# Mutating an antibody Fv against a Clostridia N-acetyltransferase

Target, an N-acetyltransferase from Clostridia: MSAKQIKGRPAGIVYFYLPWRGQKSVELGYWLGKQYWGQGIATRAAKQLCDYAFCTLNINRICASALEANTGSWRVMEKLGMRREGRFVKAIYQDGAFFDDLYYAVLREEYRLT

Starting Fv, numbered sequentially along each chain: VH: QVQLKQSDAELVKPGASVKISCKASGYDFTVGEMHWVKQKPEQGLDWIGYINPRYGTTKYNEKFKDKVTLTADKSSSTASMHLNSLTSEDSAVYFCKRIYDLRFYWGQGTTLTVSS VL: DILMTQSHKFMSTSVGDRVSITCKASQDVANFLAWYQQKPGRSPKVLIYSATYRATGVPDRFTGSGSGTDFTLTISNVQSEDLTDYFCQQGLDEPLTFGVGTKLELK

Here is the predicted structure of the unmutated complex.
Amino acid sequence: MSAKQIKGRPAGIVYFYLPWRGQKSVELGYWLGKQYWGQGIATRAAKQLCDYAFCTLNINRICASALEANTGSWRVMEKLGMRREGRFVKAIYQDGAFFDDLYYAVLREEYRLT
Amino acid sequence: QVQLKQSDAELVKPGASVKISCKASGYDFTVGEMHWVKQKPEQGLDWIGYINPRYGTTKYNEKFKDKVTLTADKSSSTASMHLNSLTSEDSAVYFCKRIYDLRFYWGQGTTLTVSS
Amino acid sequence: DILMTQSHKFMSTSVGDRVSITCKASQDVANFLAWYQQKPGRSPKVLIYSATYRATGVPDRFTGSGSGTDFTLTISNVQSEDLTDYFCQQGLDEPLTFGVGTKLELK
């Protein structure tokens, strides 16, 4: 069964990418349009999904990535208690330039709940 | 069984220093953060900060940054809080606490009395 | 710093009643809100996390609601052991901050 969180609307979507069924690991994804930046909607939805993954689906690990330049995105990951596990130098090509990709993760055992 | 056992109550003189310890058992001490909280009667709770024992990284509430030093000893599974230059304002109950594997754990508290 | 305000320091109730304790954050804390119970001489105990989820072992009579800035802990069918202190805590931004508490006492 997929651990995929369905949904999505263009306006404020948080969901799991690519269920890793045998590994009990999921990737958190979300789209943040500029108009939703800093509104707390994505932060609330991400916390709800992480709580659900750990407390209900018995997931062991949640990971996420964001461009280093996308401060809003990786600050949400930090507010969720995720730790930066990697920086992939110039791994992302976008708009004619190369950007660093930051990788964050959190384990069930270390998840803050509060 | 996860347990956080704190050191005994302390009675100290102004100007002295004290170390309050929190010994963890029943889990992997290095996973996650150990937080510290101060409680004065009738004044509620203040978050002091945390230490991550695996990496030795700390975060402090700015109001305690010059008062408190947090350490962790992996070999004894003990987190410690050192308070310096004690005054009567430091008299309080101090708690260690953490969240581990979706469960909440608090030490029993350590009462610090700074007598003038 | 995010100020957490509990407007009532004391609330009177009777066993069997329903009571609601409120907590207001000075800025949006999303659902990063916990409710604690503390009995005299004891460590705090988490009742509610993420604004609405009961911690393991917490009776159904405790319910958390709200998000953003306005939060409520509701105790239905109050029991004598519930006549103690309750406070909220935000977990979104450091420094983590607590309400000063609400003492629930017998009418």

Nothing here is measured in the lab: the structures are computed, and each effect is judged by how a prediction model rates the interface.

## The heavy-chain loops and the target's C-terminal end

Heavy-chain G32→S/E33→F, in CDR-H1, ranks far lower than the starting design, our first template. There, G32 grazes target E110 and E33 forms a salt bridge with target R112. The mutant cannot be placed with confidence. Losing the charge pair is a plausible cause, though replacing glycine could also strain the loop.

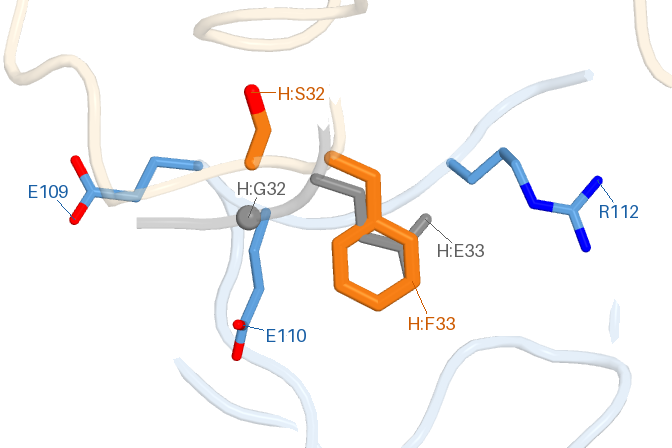
Heavy-chain G32→S/E33→F near target E109, E110 and R112, with old side chains gray, new ones orange and target residues blue. Each close-up shows one of several predicted models, with close polar atoms joined by dashes; only those that persist from model to model count as bonds in the text.

For heavy-chain V31→L/D101→T, the predicted effect is strongly negative. V31 in CDR-H1 normally rests against target E109 and E110, while D101 in CDR-H3 pairs with target R108 and makes a backbone-to-backbone hydrogen bond to E109. No reliable pose emerges. Threonine cannot replace the charge and leucine needs more room, so either could be responsible.

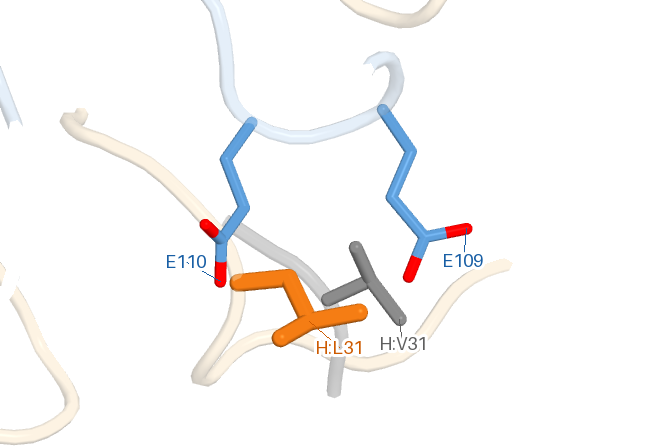
Heavy-chain V31→L beside target E109 and E110.

Combining heavy-chain L102→Y with light-chain A34→L ranks much lower. L102, in CDR-H3, nestles among target F54, C55, R108 and L113, and A34, in CDR-L1, meets the target's terminal T114. Both side chains grow, so I suspect crowding, but the pose is too uncertain to show it.

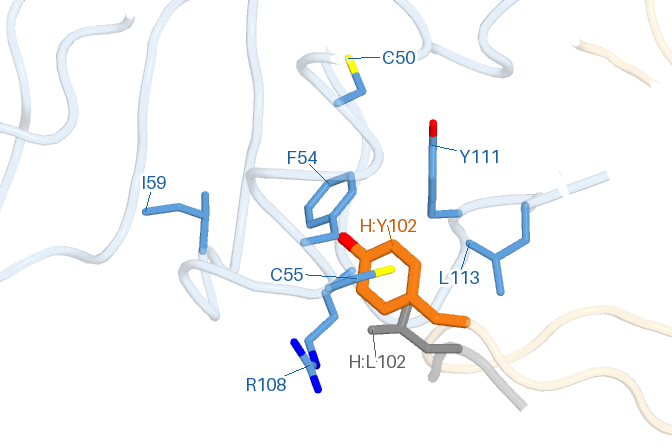
Heavy-chain L102→Y overlaid on the template's pose, among target F54, C55, R108, Y111 and L113.

The CDR-H3 pair, heavy-chain Y100→D/L102→I, has a large negative predicted effect. Y100 lies against target E109 and hydrogen-bonds to it, whereas aspartate would bring like charges together. Isoleucine branches closer to the backbone and may fit the L102 site poorly. Again there is no dependable pose to inspect.

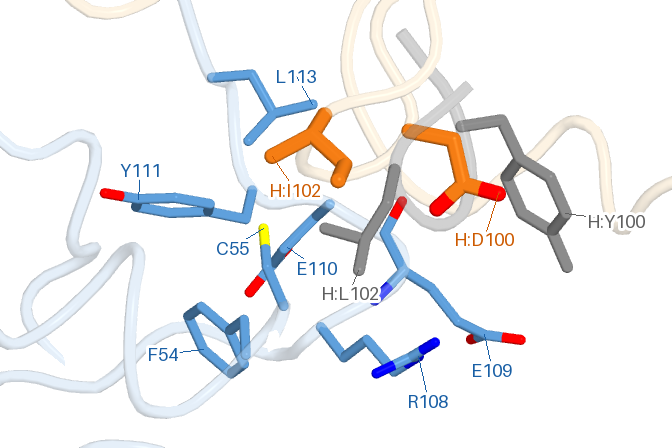
Heavy-chain Y100→D/L102→I overlaid on the template's pose, near target F54, C55, R108, E109 and L113.

## Around target L113 and the neighboring helices

Heavy-chain F104→Y with light-chain Y49→F ranks higher and becomes the template. In CDR-H3, F104 packs against target L113 and T114; tyrosine keeps L113 and hydrogen-bonds to T114. Light-chain framework position 49, previously touching only L113, now reaches target C55 too. Light-chain F32 also picks up T114, although heavy-chain I99 loses it and light-chain N31 stops packing on target R44. One hydroxyl appears beside a polar partner and another leaves a greasy patch, so either mutation could help.

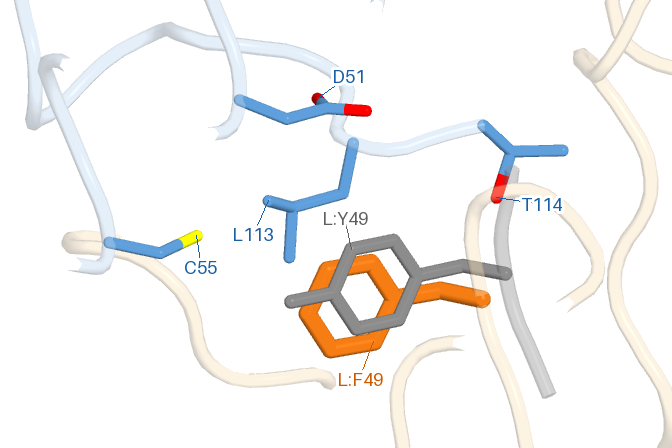
Light-chain Y49→F with target D51, C55, L113 and T114.

The predicted effect of light-chain Y53→E, in CDR-L2, is negative. Tyrosine lies against target D51, while glutamate finds no stable partner, probably because the ring's surface is gone and the two acids repel. Heavy-chain Y55 also loses target R83, and light-chain F32 loses T114.

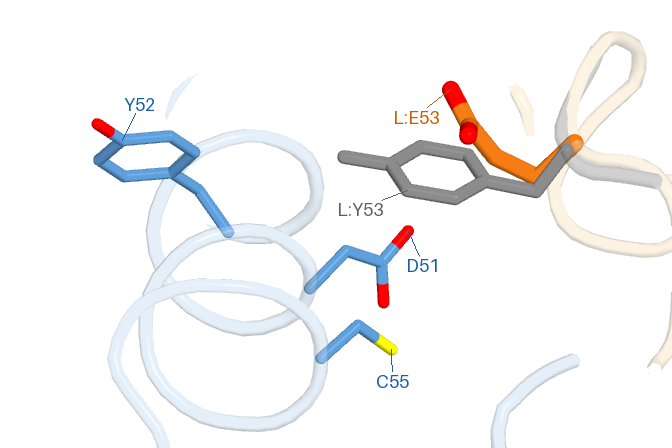
Light-chain Y53→E near target D51, Y52 and C55.

Light-chain N31→E/L92→E ranks about level with the template and is not kept. In CDR-L1, E31 retains asparagine's packing on target K47 and adds packing and a hydrogen bond with Q48. In CDR-L3, E92 still lies against target K79, now with a salt bridge and a backbone hydrogen bond. The cost of stripping water from these charges may cancel what the new bonds offer.

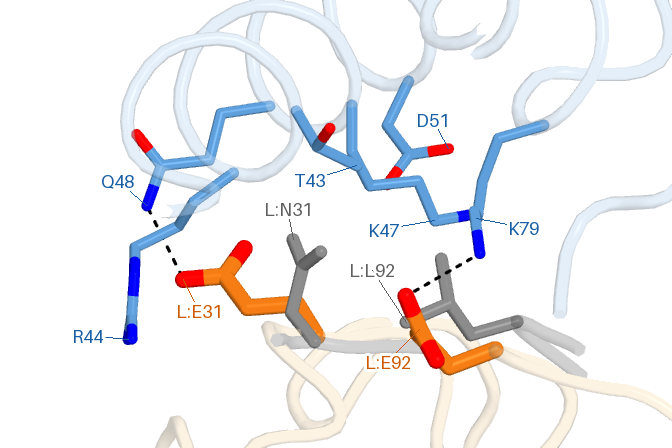
Light-chain N31→E/L92→E facing target K47, Q48 and K79.

Trimming the light-chain framework with F49→A ranks lower. Alanine still touches target L113 but falls short of C55, and heavy-chain I99 loses L113 as well. The ring seems to fill this hydrophobic corner and support the packing around it.

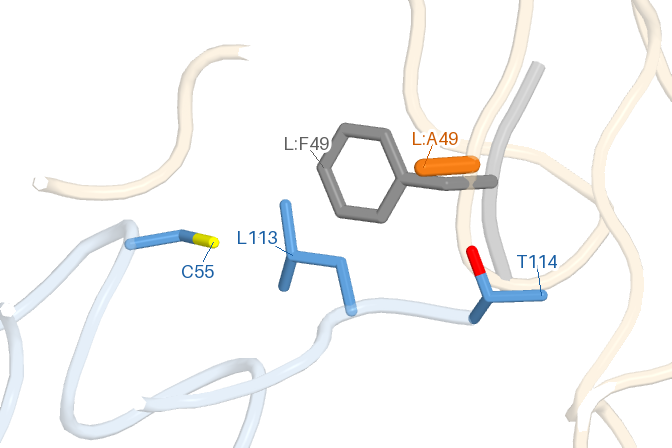
Light-chain F49→A beside target C55, L113 and T114.

With light-chain F32→W/D93→N, the predicted effect is positive, and both mutations enter the template. In CDR-L1, tryptophan keeps phenylalanine's contacts with target T43, K47 and T114 and extends to L80. In CDR-L3, the salt bridge from position 93 to target K79 becomes a hydrogen bond. Light-chain S50, Y53 and L92 gain hydrogen bonds to target T114, Y52 and K79 respectively, each involving backbone, while heavy-chain Y104 loses its bond to T114 and light-chain N31 its packing on K47. The larger ring may seat the light chain better, but its share cannot be separated from that of N93.

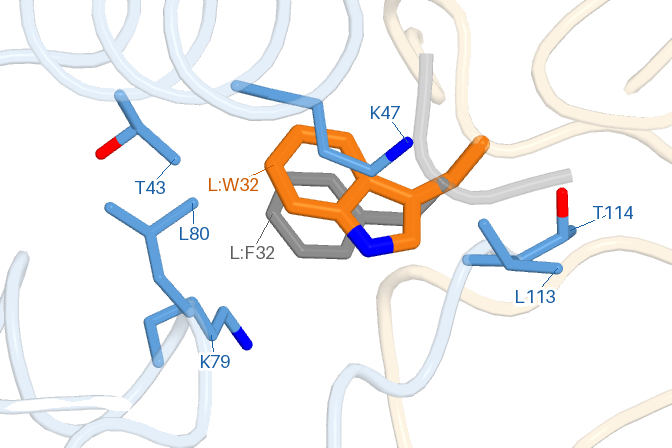
Light-chain F32→W among target T43, K47, K79, L80 and T114.

## Where both chains meet the target's tail

Heavy-chain I99→L with light-chain S50→N ranks far lower. In CDR-H3, leucine touches target R112 and L113 just as isoleucine does. In CDR-L2, S50 hydrogen-bonds to target K47, D51 and T114; asparagine gives up K47 but engages L113 and T114 more extensively. Meanwhile light-chain W32 loses target L80, light-chain L92 its bond to K79, and heavy-chain Y55 its contact with R83. Local gains may come at the price of shifting the whole Fv.

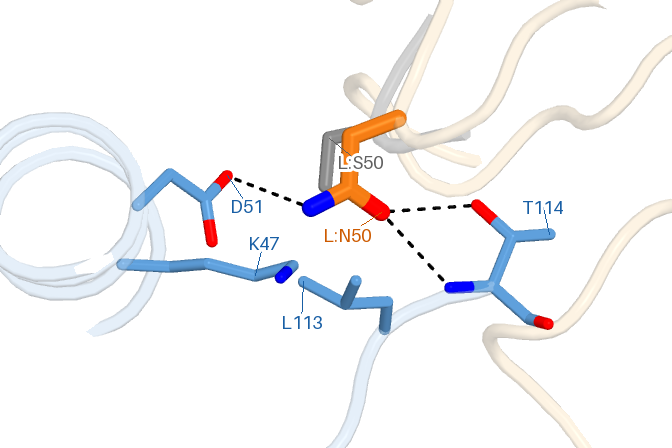
Light-chain S50→N with target K47, D51, L113 and T114.

Reverting heavy-chain Y104→F alongside light-chain Q89→Y has a negative predicted effect. F104 adds packing on target T114 to that on L113, and in CDR-L3, Y89 presses on T114 where glutamine only brushes it. However, light-chain S50 and Y53 lose their bonds to target T114 and Y52, and heavy-chain L102 loses Y111. The terminal residue may be getting crowded, though the reversion alone could also matter.

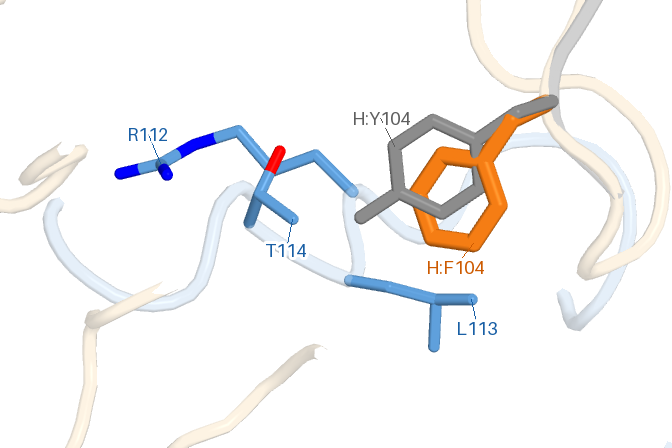
Heavy-chain Y104→F next to target R112, L113 and T114.

Heavy-chain Y55→S/L102→Y ranks far below the template. In CDR-H2, serine cannot reproduce tyrosine's packing on target R83. Y102 holds on to target R108 and L113 but loses leucine's contacts with F54, C55 and Y111, suggesting that the ring does not fit this hollow. Every replacement of L102 so far accompanies a large drop, although always with a second mutation.

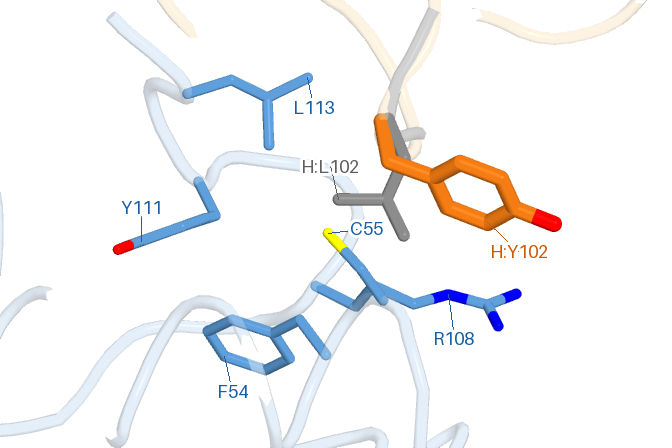
Heavy-chain L102→Y among target F54, C55, R108, Y111 and L113.

On its own, heavy-chain D101→T ranks lower. The backbone hydrogen bond to target E109 survives, but the R108 salt bridge and the packing on E109 disappear, and neighboring heavy-chain Y100 lets go of E109 entirely. Aspartate probably anchors this stretch of CDR-H3. The drop is smaller than when V31→L came with it, hinting that leucine added harm, though the template has since changed.

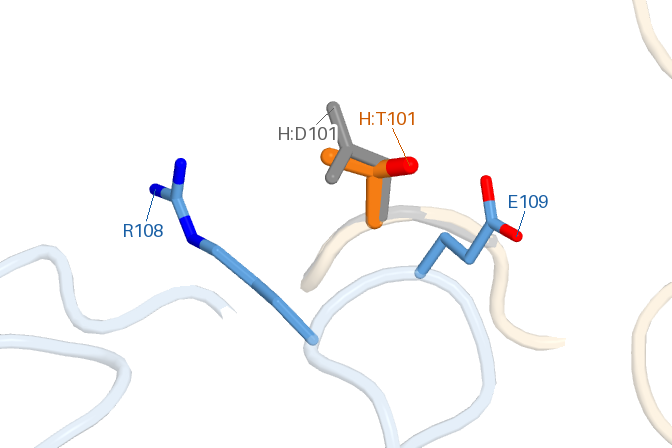
Heavy-chain D101→T with target R108 and E109.

The predicted effect is sharply negative for heavy-chain I99→D with light-chain W32→Y. In the template, I99 covers target R112 and L113, and W32 spans T43, K47, L80 and T114. The mutant has no trustworthy pose. A charge beside L113 and a smaller, more polar ring could each undermine the packing.

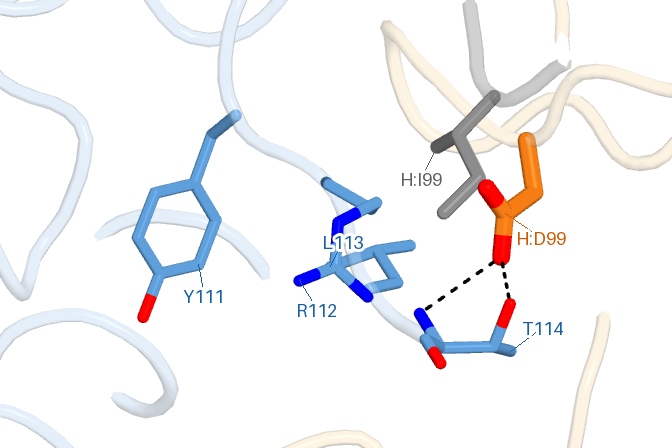
Heavy-chain I99→D near target Y111, R112, L113 and T114.

## The helical face and the rim of the interface

Heavy-chain P53→M with light-chain W32→L also ranks much lower. Neither proline nor methionine at this CDR-H2 position makes a lasting target contact, but L32 retains only K47 of tryptophan's partners. Light-chain S50 and L92 lose their bonds to target K47 and K79, and heavy-chain I99 slips off R112. The missing ring is the more visible explanation, although removing proline might reshape its loop.

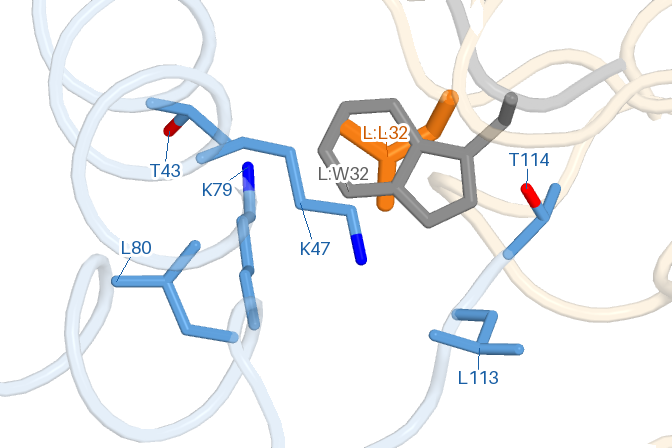
Light-chain W32→L near target T43, K47, L80 and T114.

Light-chain L92→F, in CDR-L3, ranks higher and is carried into the template. Both residues lie against target K79 and hydrogen-bond to it through their backbone, so the contacts do not explain the gain. An aromatic face may suit lysine's long carbon chain and charged tip better than leucine does.

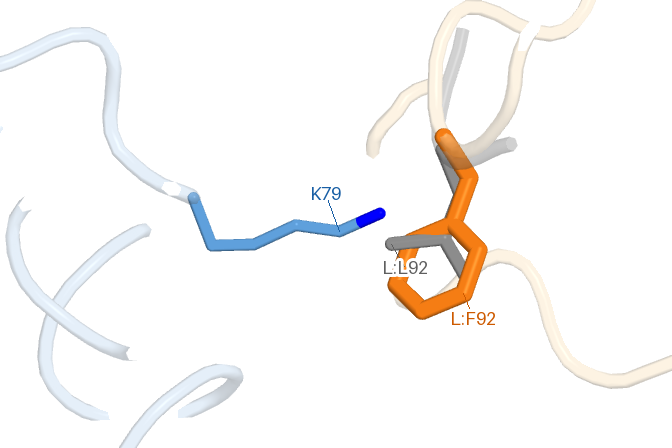
Light-chain L92→F against target K79.

For heavy-chain I99→F with light-chain Y53→H, the predicted effect is negative. F99 keeps target R112 but trades L113 for Y111, which heavy-chain L102 no longer touches. Y53 packs on target D51 and C55 and hydrogen-bonds to the Y52 backbone, whereas histidine holds none of these. A new bond from heavy-chain Y104 to the T114 backbone apparently does not make up for the losses.

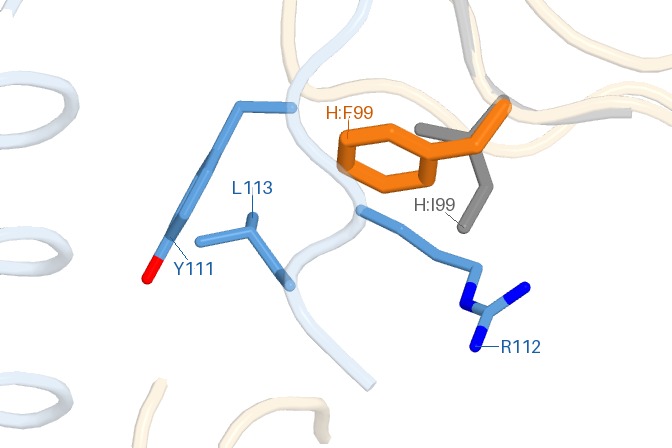
Heavy-chain I99→F with target Y111, R112 and L113.

## What the target asks of a binder

The best design carries heavy-chain F104→Y and light-chain F32→W/Y49→F/L92→F/D93→N. It ranks far higher than the start, and its interface is predicted with confidence.

Its sequence: VH: QVQLKQSDAELVKPGASVKISCKASGYDFTVGEMHWVKQKPEQGLDWIGYINPRYGTTKYNEKFKDKVTLTADKSSSTASMHLNSLTSEDSAVYFCKRIYDLRYYWGQGTTLTVSS VL: DILMTQSHKFMSTSVGDRVSITCKASQDVANWLAWYQQKPGRSPKVLIFSATYRATGVPDRFTGSGSGTDFTLTISNVQSEDLTDYFCQQGFNEPLTFGVGTKLELK

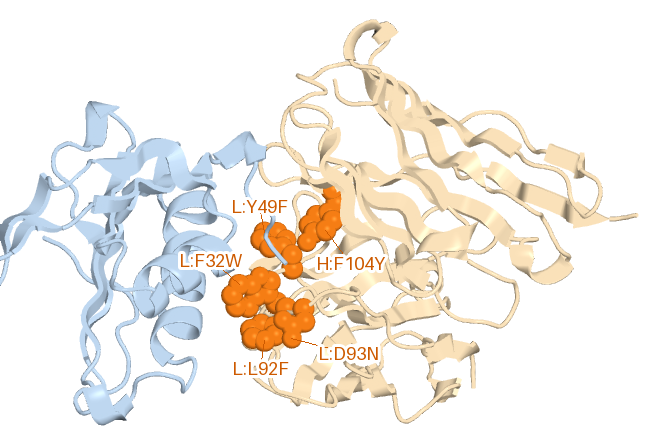
The final complex, with the target pale blue, the binder pale orange and side chains that differ from the start as orange spheres.

The predictions favor close hydrophobic packing around target L113, F54 and C55, supplied by aliphatic heavy-chain I99 and L102 and aromatic heavy-chain Y104 and light-chain F49. Beside that patch, they favor acids at heavy-chain 33 and 101 for target R112 and R108, with heavy-chain Y100 on E109 and Y55 on R83.

Along the helices, they favor broad light-chain rings: W32 across target T43, K47 and L80, Y53 over D51 and C55, and F92 against K79. Small, polar light-chain S50 links target K47, D51 and T114, and neutral light-chain N93 appears sufficient for K79. Single mutations support heavy-chain D101 and light-chain F49, Y53 and F92 directly; the other preferences rest on paired changes.

The predictions argue against shrinking those rings, removing the heavy-chain acids, placing acids next to target D51 or E109, and forcing bulk into the L102 hollow or around T114. Extra hydrogen bonds and salt bridges do not by themselves raise the ranking, and they seem a poor trade when the surrounding packing is lost.